The target is a DUF6879 domain-containing protein from Streptosporangiaceae.

Target sequence: MALLTPAEFGALWDAFQHTAFKFEVRDRYDVPSEQESLRRFLAGQPDPERAARPWLAKMKAATGEGKRVERVRVVTEPHSDYVRWLLAGAPLNAAAGEDVRYLPRTHAATLELPDHDFAIFDSARLVLLNFDDQDRPLQHELVTDPDMVLRHCQWRDAAWHHAMPYDQYAGR

Starting minibinder: MSEEERKREELIEKLENAKATMAERYEGAAKELEELRKEGKLSKAKEKELLRRMKRSADHMREYSILIEKAKK

Here is the predicted structure of the unmutated complex.
């Protein structure tokens, strides 16, 4: 197990060969680069920069090469302001080729899914995504223990099986 | 057998089970595709969805197969 610098974590997103998956369980993330977009959204103001985020271009390049980028978001209902903001931007992620699915927290609880965020690359590398009690990112942890990696792959597989695509989730 | 050998065999068994789950999802989608086709009820949108589910399951089966081979070494 090893703590990752932001650059080392970023390199995993450049290096994966086939699949990348993220499991996200928080109703809020305090990420500095998102703050202006979130503020504009809550104020009802236009945000022309949202479609130009470097992440979207990176994902479009990866999915254009045939790689699969998937995510399950566990959300509380009624939605927090942050989740409202995420859902408003979800069509941009879909246009970049990401497959983002949603799972109500009450349903996730019945499936005994974990309460922590994680990413999996090529079903072989696990990253535990660490946040403090104010939802701020901490250093993420690379895990190579095969039993831990497999357990998280099984949680990914279960979460994905039950999670709803954006159109289905939003049209409820 | 040694403790290391027992742990390796348990990991391989768990990987085989995870792979089998993906195989079941592949077969389920393939069966639905064939049944809808036979009944003349297969829309283009449904066909695309089922083929996508089959490909996703096959991708993870391949990844698990790689891990199984690695664990056997």
């Amino acid at each position: 197990m090893a703590l990752l610098t932001p650059a080392e974590f970023g390199a995993l997103w450049d290096a994966f060969q086939h699949t990348a998956f993220k499991f996200e369980v928080r109703d809020r993330y305090d990420v500095p680069s998102e703050q202006e977009s979130l503020r504009r959204f809550l104020a009802g103001q236009p945000d022309p920069e949202r479609a130009a985020r470097p992440w979207l271009a990176k994902m479009k390049a990866a999915t254009g090469e045939g790689k699969r980028v998937e995510r399950v978001r566990v959300v509380t209902e009624p939605h927090s302001d942050y989740v409202r903001w995420l859902l408003a931007g979800a069509p941009l992620n879909a246009a970049a080729g990401e497959d983002v699915r949603y799972l109500p927290r009450t349903h996730a609880a019945t499936l005994e899914l974990p309460d922590h965020d994680f990413a999996i690359f090529d079903s072989a590398r696990l990253v535990l995504l660490n946040f403090d009690d104010q939802d701020r990112p901490l250093q993420h942890e690379l895990v190579t223990d095969p039993d831990m990696v497999l357990r998280h792959c099984q949680w990914r597989d279960a979460a994905w099986h039950h999670a709803m695509p954006y159109d289905q989730y939003a049209g409820r | 057998m040694s403790e290391e050998e027992r742990k390796r065999e348990e990991l391989i068994e768990k990987l085989e089970n995870a792979k089998a789950t993906m195989a079941e999802r592949y077969e389920g989608a393939a069966k639905e595709l064939e049944e809808l086709r036979k009944e003349g009820k297969l829309s283009k949108a449904k066909e695309k969805e089922l083929l996508r589910r089959m490909k996703r399951s096959a991708d993870h089966m391949r990844e698990y197969s790689i891990l199984i081979e690695k664990a056997k070494k």

Every structure and change in binding described here is predicted, not measured.

The first variant puts arginine in place of the binder's Met22, which rests on target Asp157, and glutamate in place of Arg56, which pairs with target Glu70 and lies against Arg68 and Trp160. According to the prediction, the binder becomes far worse at holding the target, so the starting design remains the reference, the design to build on and beat. Both new residues form salt bridges, but Glu56 sits near the target's acidic Glu70 and Asp99, and repulsion may outweigh the gains.

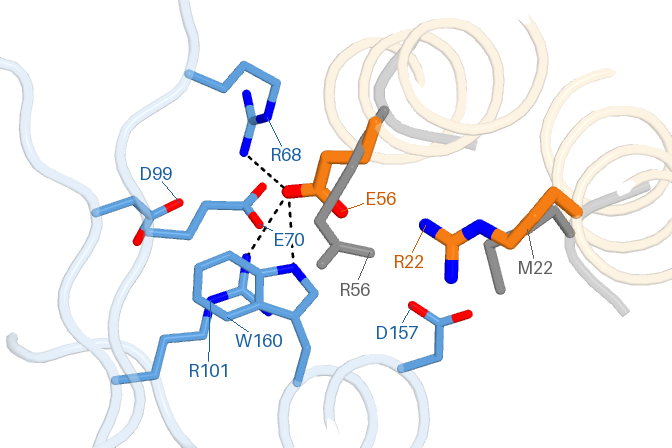
Glutamate at 56 and arginine at 22 (orange, old side chains gray), with target Arg68, Glu70, Asp99 and Asp157 (blue). These views use one predicted model apiece and draw its polar contacts as dashes; a bond that most other predictions lack is treated as absent in the text.

Next comes glutamate in place of Arg53, which has no steady target contact. Predicted binding surpasses that of the reference, and the swap is kept. Glu53 forms a salt bridge with target Arg101 and a hydrogen bond with Trp160, apparently putting an idle position to work.

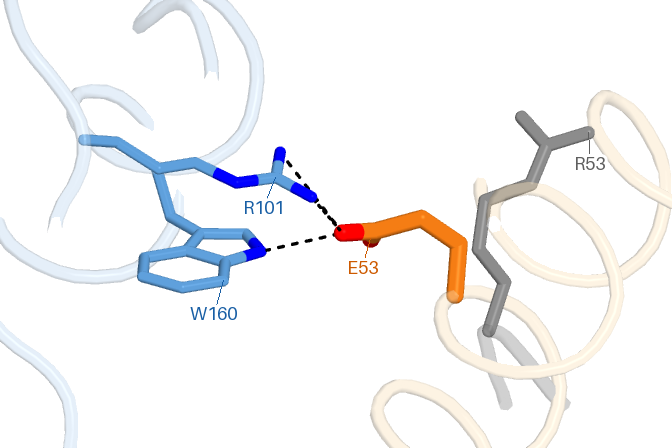
Glutamate at 53, with target Arg101 and Trp160.

Histidine in place of Arg56, the partner of target Glu70, accompanies leucine in place of Tyr64, which hydrogen-bonds to target Arg156 and Asp157. The target is expected to find this variant a far looser partner. His56 makes hydrogen bonds but no salt bridge, and Leu64 only grazes target Leu150. Either loss could be responsible.

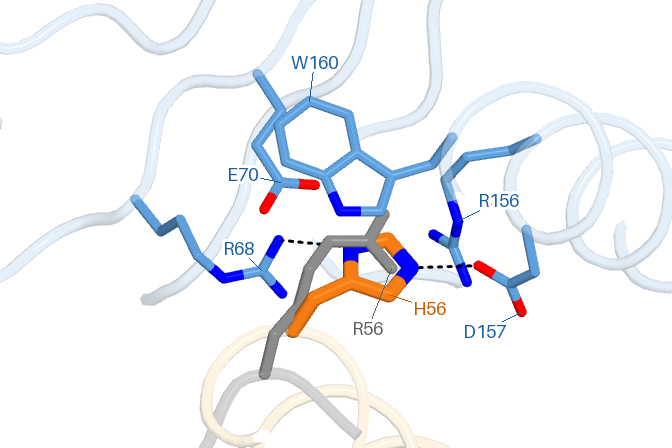
Histidine at 56, with target Arg68, Glu70, Asp157 and Trp160.

Another variant has lysine in place of Met22, on target Asp157, and leucine in place of Arg56, beside target Glu70. The prediction leaves the binder about as good at holding the target, and neither swap is kept. Leu56 preserves the packing against target Arg68, Glu70 and Trp160, while a salt bridge from Lys22 to Asp157 may offset the one lost.

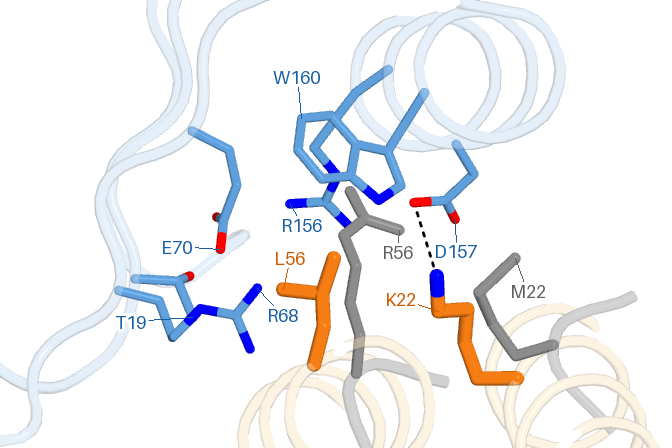
Leucine at 56 and lysine at 22, with target Glu70, Asp157 and Trp160.

At the same two sites, valine goes in place of Met22 and glutamate in place of Arg56. Computed binding trails the reference by a wide margin. Val22 still touches target Asp157, but Glu56 approaches target Asp99 and takes over Glu53's partners, Arg101 and Trp160. The binder's two glutamates seem to compete.

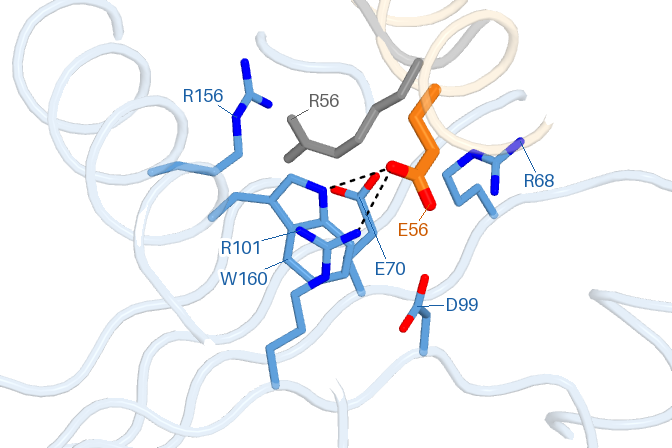
Glutamate at 56, with target Asp99, Arg101 and Trp160.

On the binder's first helix, phenylalanine goes in place of Ala18, which skims target Leu150 and Gln154, and tyrosine in place of Arg25, which hydrogen-bonds to the backbone of target Asp157. The modelled result is a much looser partner. Phe18 settles on Leu150, but Tyr25 lacks the backbone bond, a plausible cost, and binder Tyr64 leaves target Cys153.

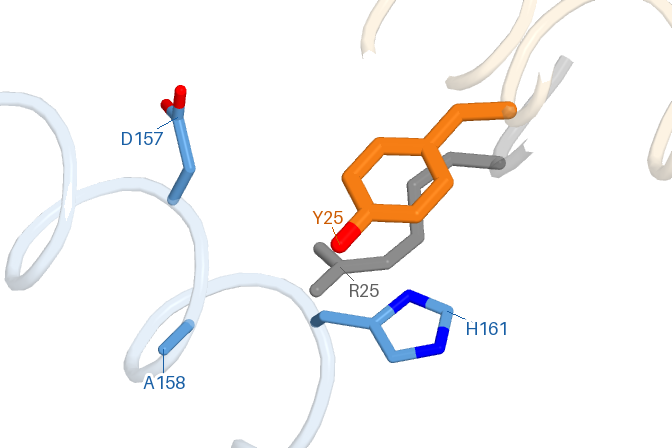
Tyrosine at 25, with target Asp157 and His161.

Phenylalanine in place of Leu15, which touches target Leu150, comes with alanine in place of Glu63, which hydrogen-bonds to target Thr19 and Ser123. Together they are predicted to make the binder far worse at holding on. Phe15 keeps its contact, so suspicion falls on Ala63, whose methyl group cannot make those bonds.

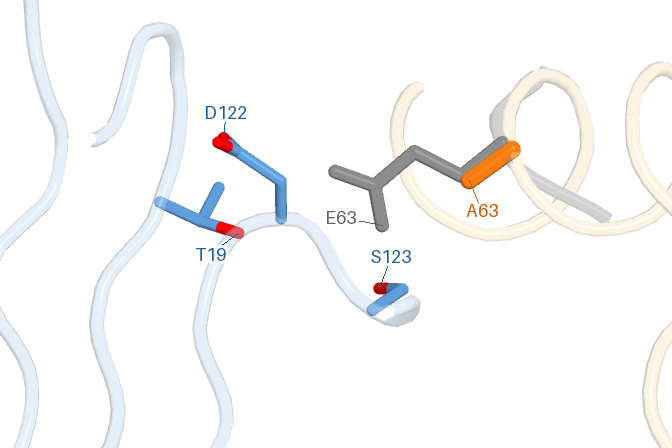
Alanine at 63, with target Thr19, Asp122 and Ser123.

On the second helix, aspartate goes in place of Arg52 and tyrosine in place of Asp59, which form salt bridges with target Asp99 and Arg68 respectively. Predicted binding falls short of the reference. Tyr59 reaches the backbone of target Gly66, but both bridges disappear, as do Glu53's bonds. Asp52 probably also repels Asp99.

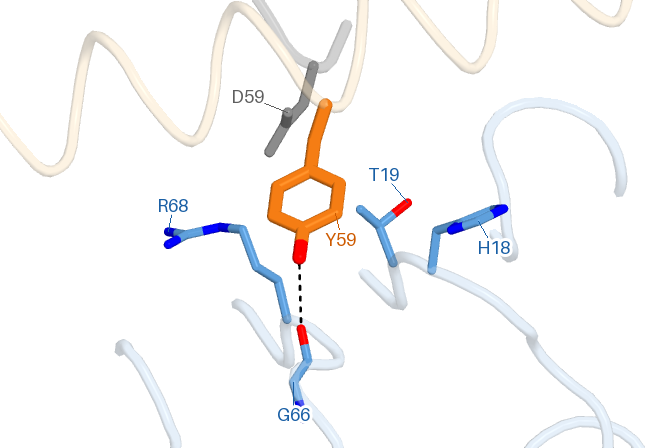
Tyrosine at 59, with target Gly66 and Arg68.

Valine in place of Arg56, which lies across target Glu70 and Trp160, is paired with glutamate in place of His60, which leans on target Arg156. The target is predicted to find this a far looser partner. No reliable bound arrangement emerges, so contacts cannot explain why.

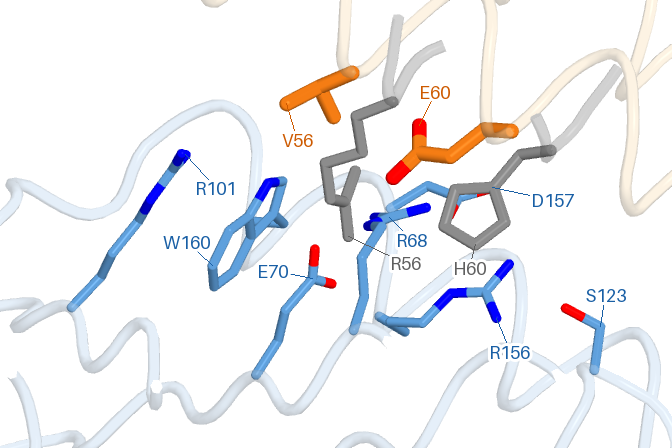
Valine at 56 and glutamate at 60, with target Glu70, Arg156 and Trp160.

A single swap puts lysine in place of Arg52, the partner of target Asp99. By the prediction, the binder holds on no better or worse, and the reference stands. Lysine retains the positive charge and the salt bridge, which likely explains the tie.

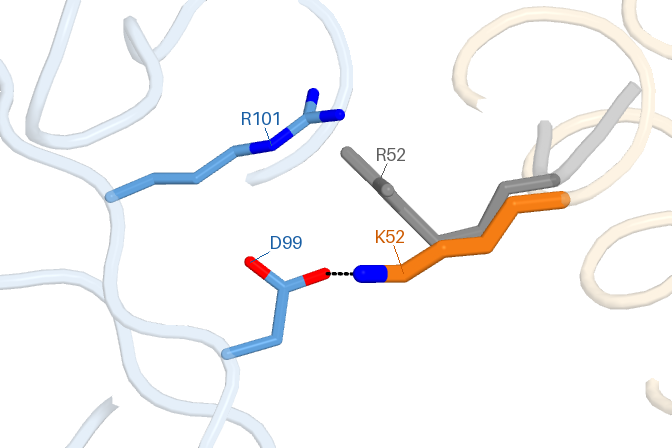
Lysine at 52, with target Asp99 and Arg101.

Now tyrosine goes in place of Leu11, which touches target Pro146, and asparagine in place of Arg52, opposite target Asp99. Modelled binding exceeds that of the reference, and both swaps carry forward. Tyr11 spans target Pro146 and Leu150, while Asn52 hydrogen-bonds to target Arg68 and Asp99. The gain could come from the broader ring, from a neutral amide suiting mixed charges, or both.

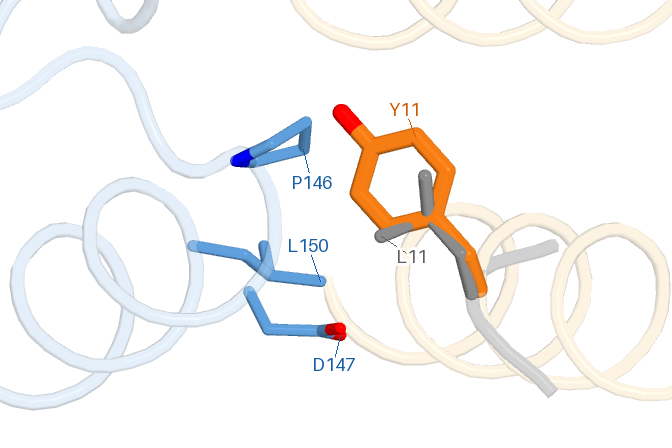
Tyrosine at 11, with target Pro146 and Leu150.

Phenylalanine in place of Tyr11, on that same patch, joins tyrosine in place of Lys14, which pairs with target Asp147. The expected result is a much looser partner. Phe11 preserves the packing, but Tyr14 hardly reaches the target, making the lost salt bridge the likelier cause.

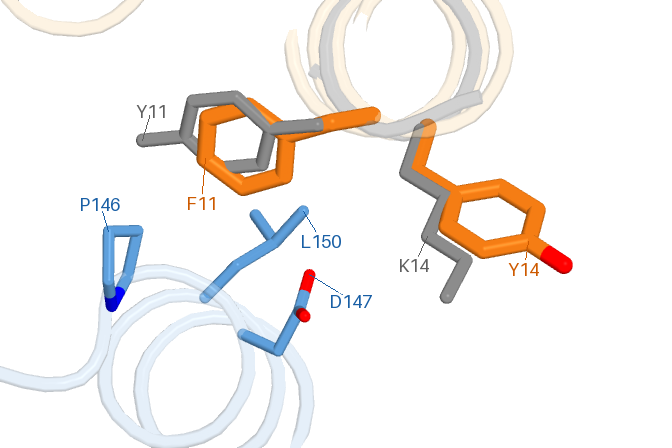
Phenylalanine at 11 and tyrosine at 14, with target Pro146, Asp147 and Leu150.

Valine goes in place of Tyr11, over target Pro146 and Leu150, and methionine in place of Arg56, beside target Glu70. The prediction makes this binder far worse at holding the target. Val11 keeps only Pro146, Met56 touches only target Trp160, and Glu53 loses its bonds. Thinner contact along both helices is probably to blame.

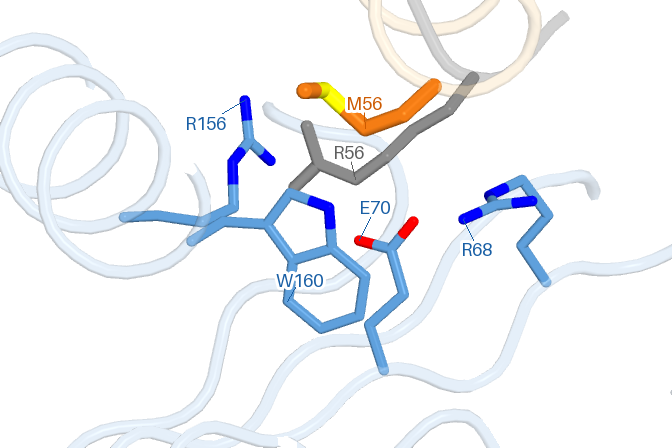
Methionine at 56, with target Arg68, Glu70 and Trp160.

Proline in place of Met22 and tyrosine in place of Arg25 change two residues touching target Asp157. Computed binding lags far behind the reference. Pro22 scarcely meets Asp157, and Tyr25 again lacks the backbone bond. Proline, with no amide hydrogen to donate, may also distort the helix.

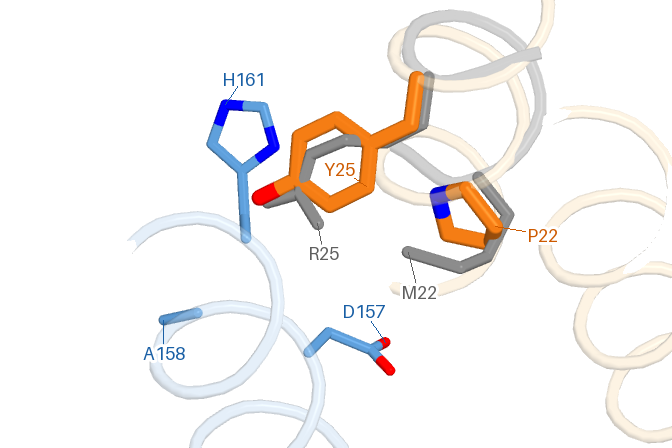
Tyrosine at 25 and proline at 22, with target Asp157 and His161.

Phenylalanine goes in place of both Arg56, paired with target Glu70, and Tyr64, bonded to target Arg156 and Asp157. The target is expected to find this a looser partner. Both rings lie against the target, but the salt bridge and the hydroxyl's hydrogen bonds are gone, and packing apparently does not make up for them.

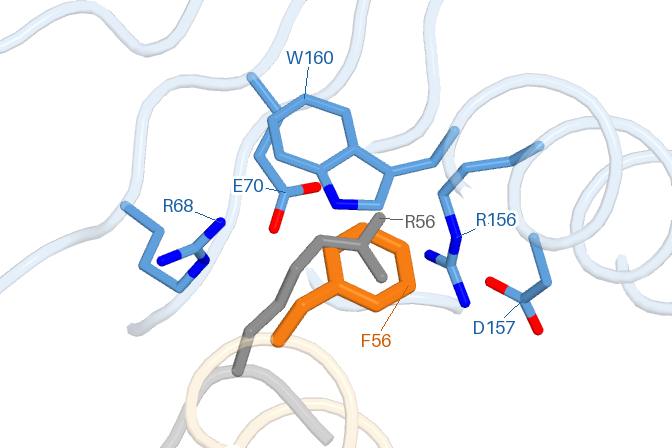
Phenylalanine at 56, with target Glu70, Arg156, Asp157 and Trp160.

Tryptophan in place of Glu53, which bonds to target Arg101 and Trp160, comes with asparagine in place of Leu67, which brushes target Ser123 and Ala124. The binder's predicted hold becomes far worse. Trp53 rests on target Trp160 and His161, and Asn67 bonds to the Ser123 backbone, but these seem poor compensation for the glutamate's interactions.

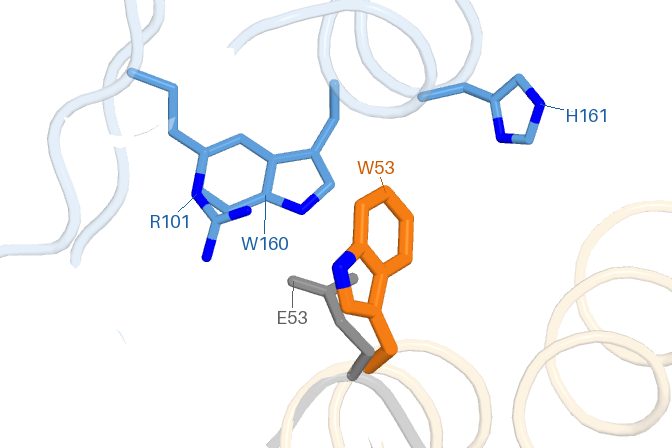
Tryptophan at 53, with target Arg101, Trp160 and His161.

Phenylalanine in place of Ala18, at the edge of target Leu150, now accompanies serine in place of Met22, on target Asp157. Predicted binding surpasses that of the reference, and both swaps are kept. Phe18 covers target Leu150 and Gln154. Ser22 makes no steady contact, but binder Arg25 and Arg56 now form salt bridges with Asp157, perhaps because serine leaves room, while Glu53 loses its bridge to target Arg101. Neither swap can take sole credit, though the result suggests Tyr25 was the trouble in the earlier Phe18 variant.

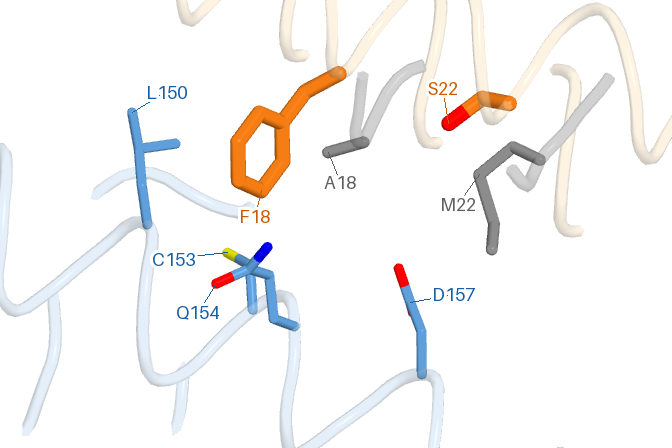
Phenylalanine at 18 and serine at 22, with target Leu150, Gln154 and Asp157.

This variant is the best overall. It carries Tyr11, Phe18, Ser22, Asn52 and Glu53, and is predicted to bind far better than the start.

Final sequence: MSEEERKREEYIEKLENFKATSAERYEGAAKELEELRKEGKLSKAKEKELLNEMKRSADHMREYSILIEKAKK

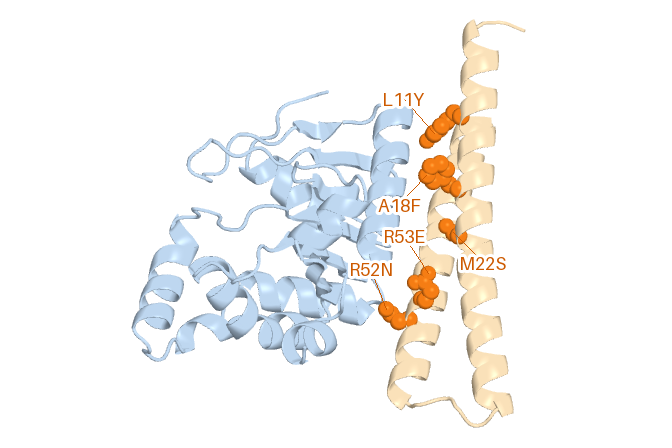
The final complex, with the target pale blue, the binder pale orange and side chains that differ from the start as orange spheres.

On the binder's first helix, the predictions favor broad packing over target Pro146 and Leu150, supplied by aromatic rings at 11 and 18 and leucine at 15. Positive charges flank this patch, with Lys14 facing target Asp147 and Arg25 facing Asp157. Position 22 can be small.

On the second helix, they favor polar groups matched to the target's: asparagine at 52 between Arg68 and Asp99, glutamate at 53 near Arg101, glutamate at 63 for Thr19 and Ser123, and tyrosine at 64 for Arg156. Position 56 suits arginine, which both packs and pairs with target Glu70, although leucine is tolerated alongside Lys22.

The predictions argue against acids at 52 or 56, proline within the first helix, and trading the polar contacts at 14, 25, 53, 63 or 64 for packing alone. Most of these lessons rest on paired swaps, and only Glu53 shows a predicted gain by itself.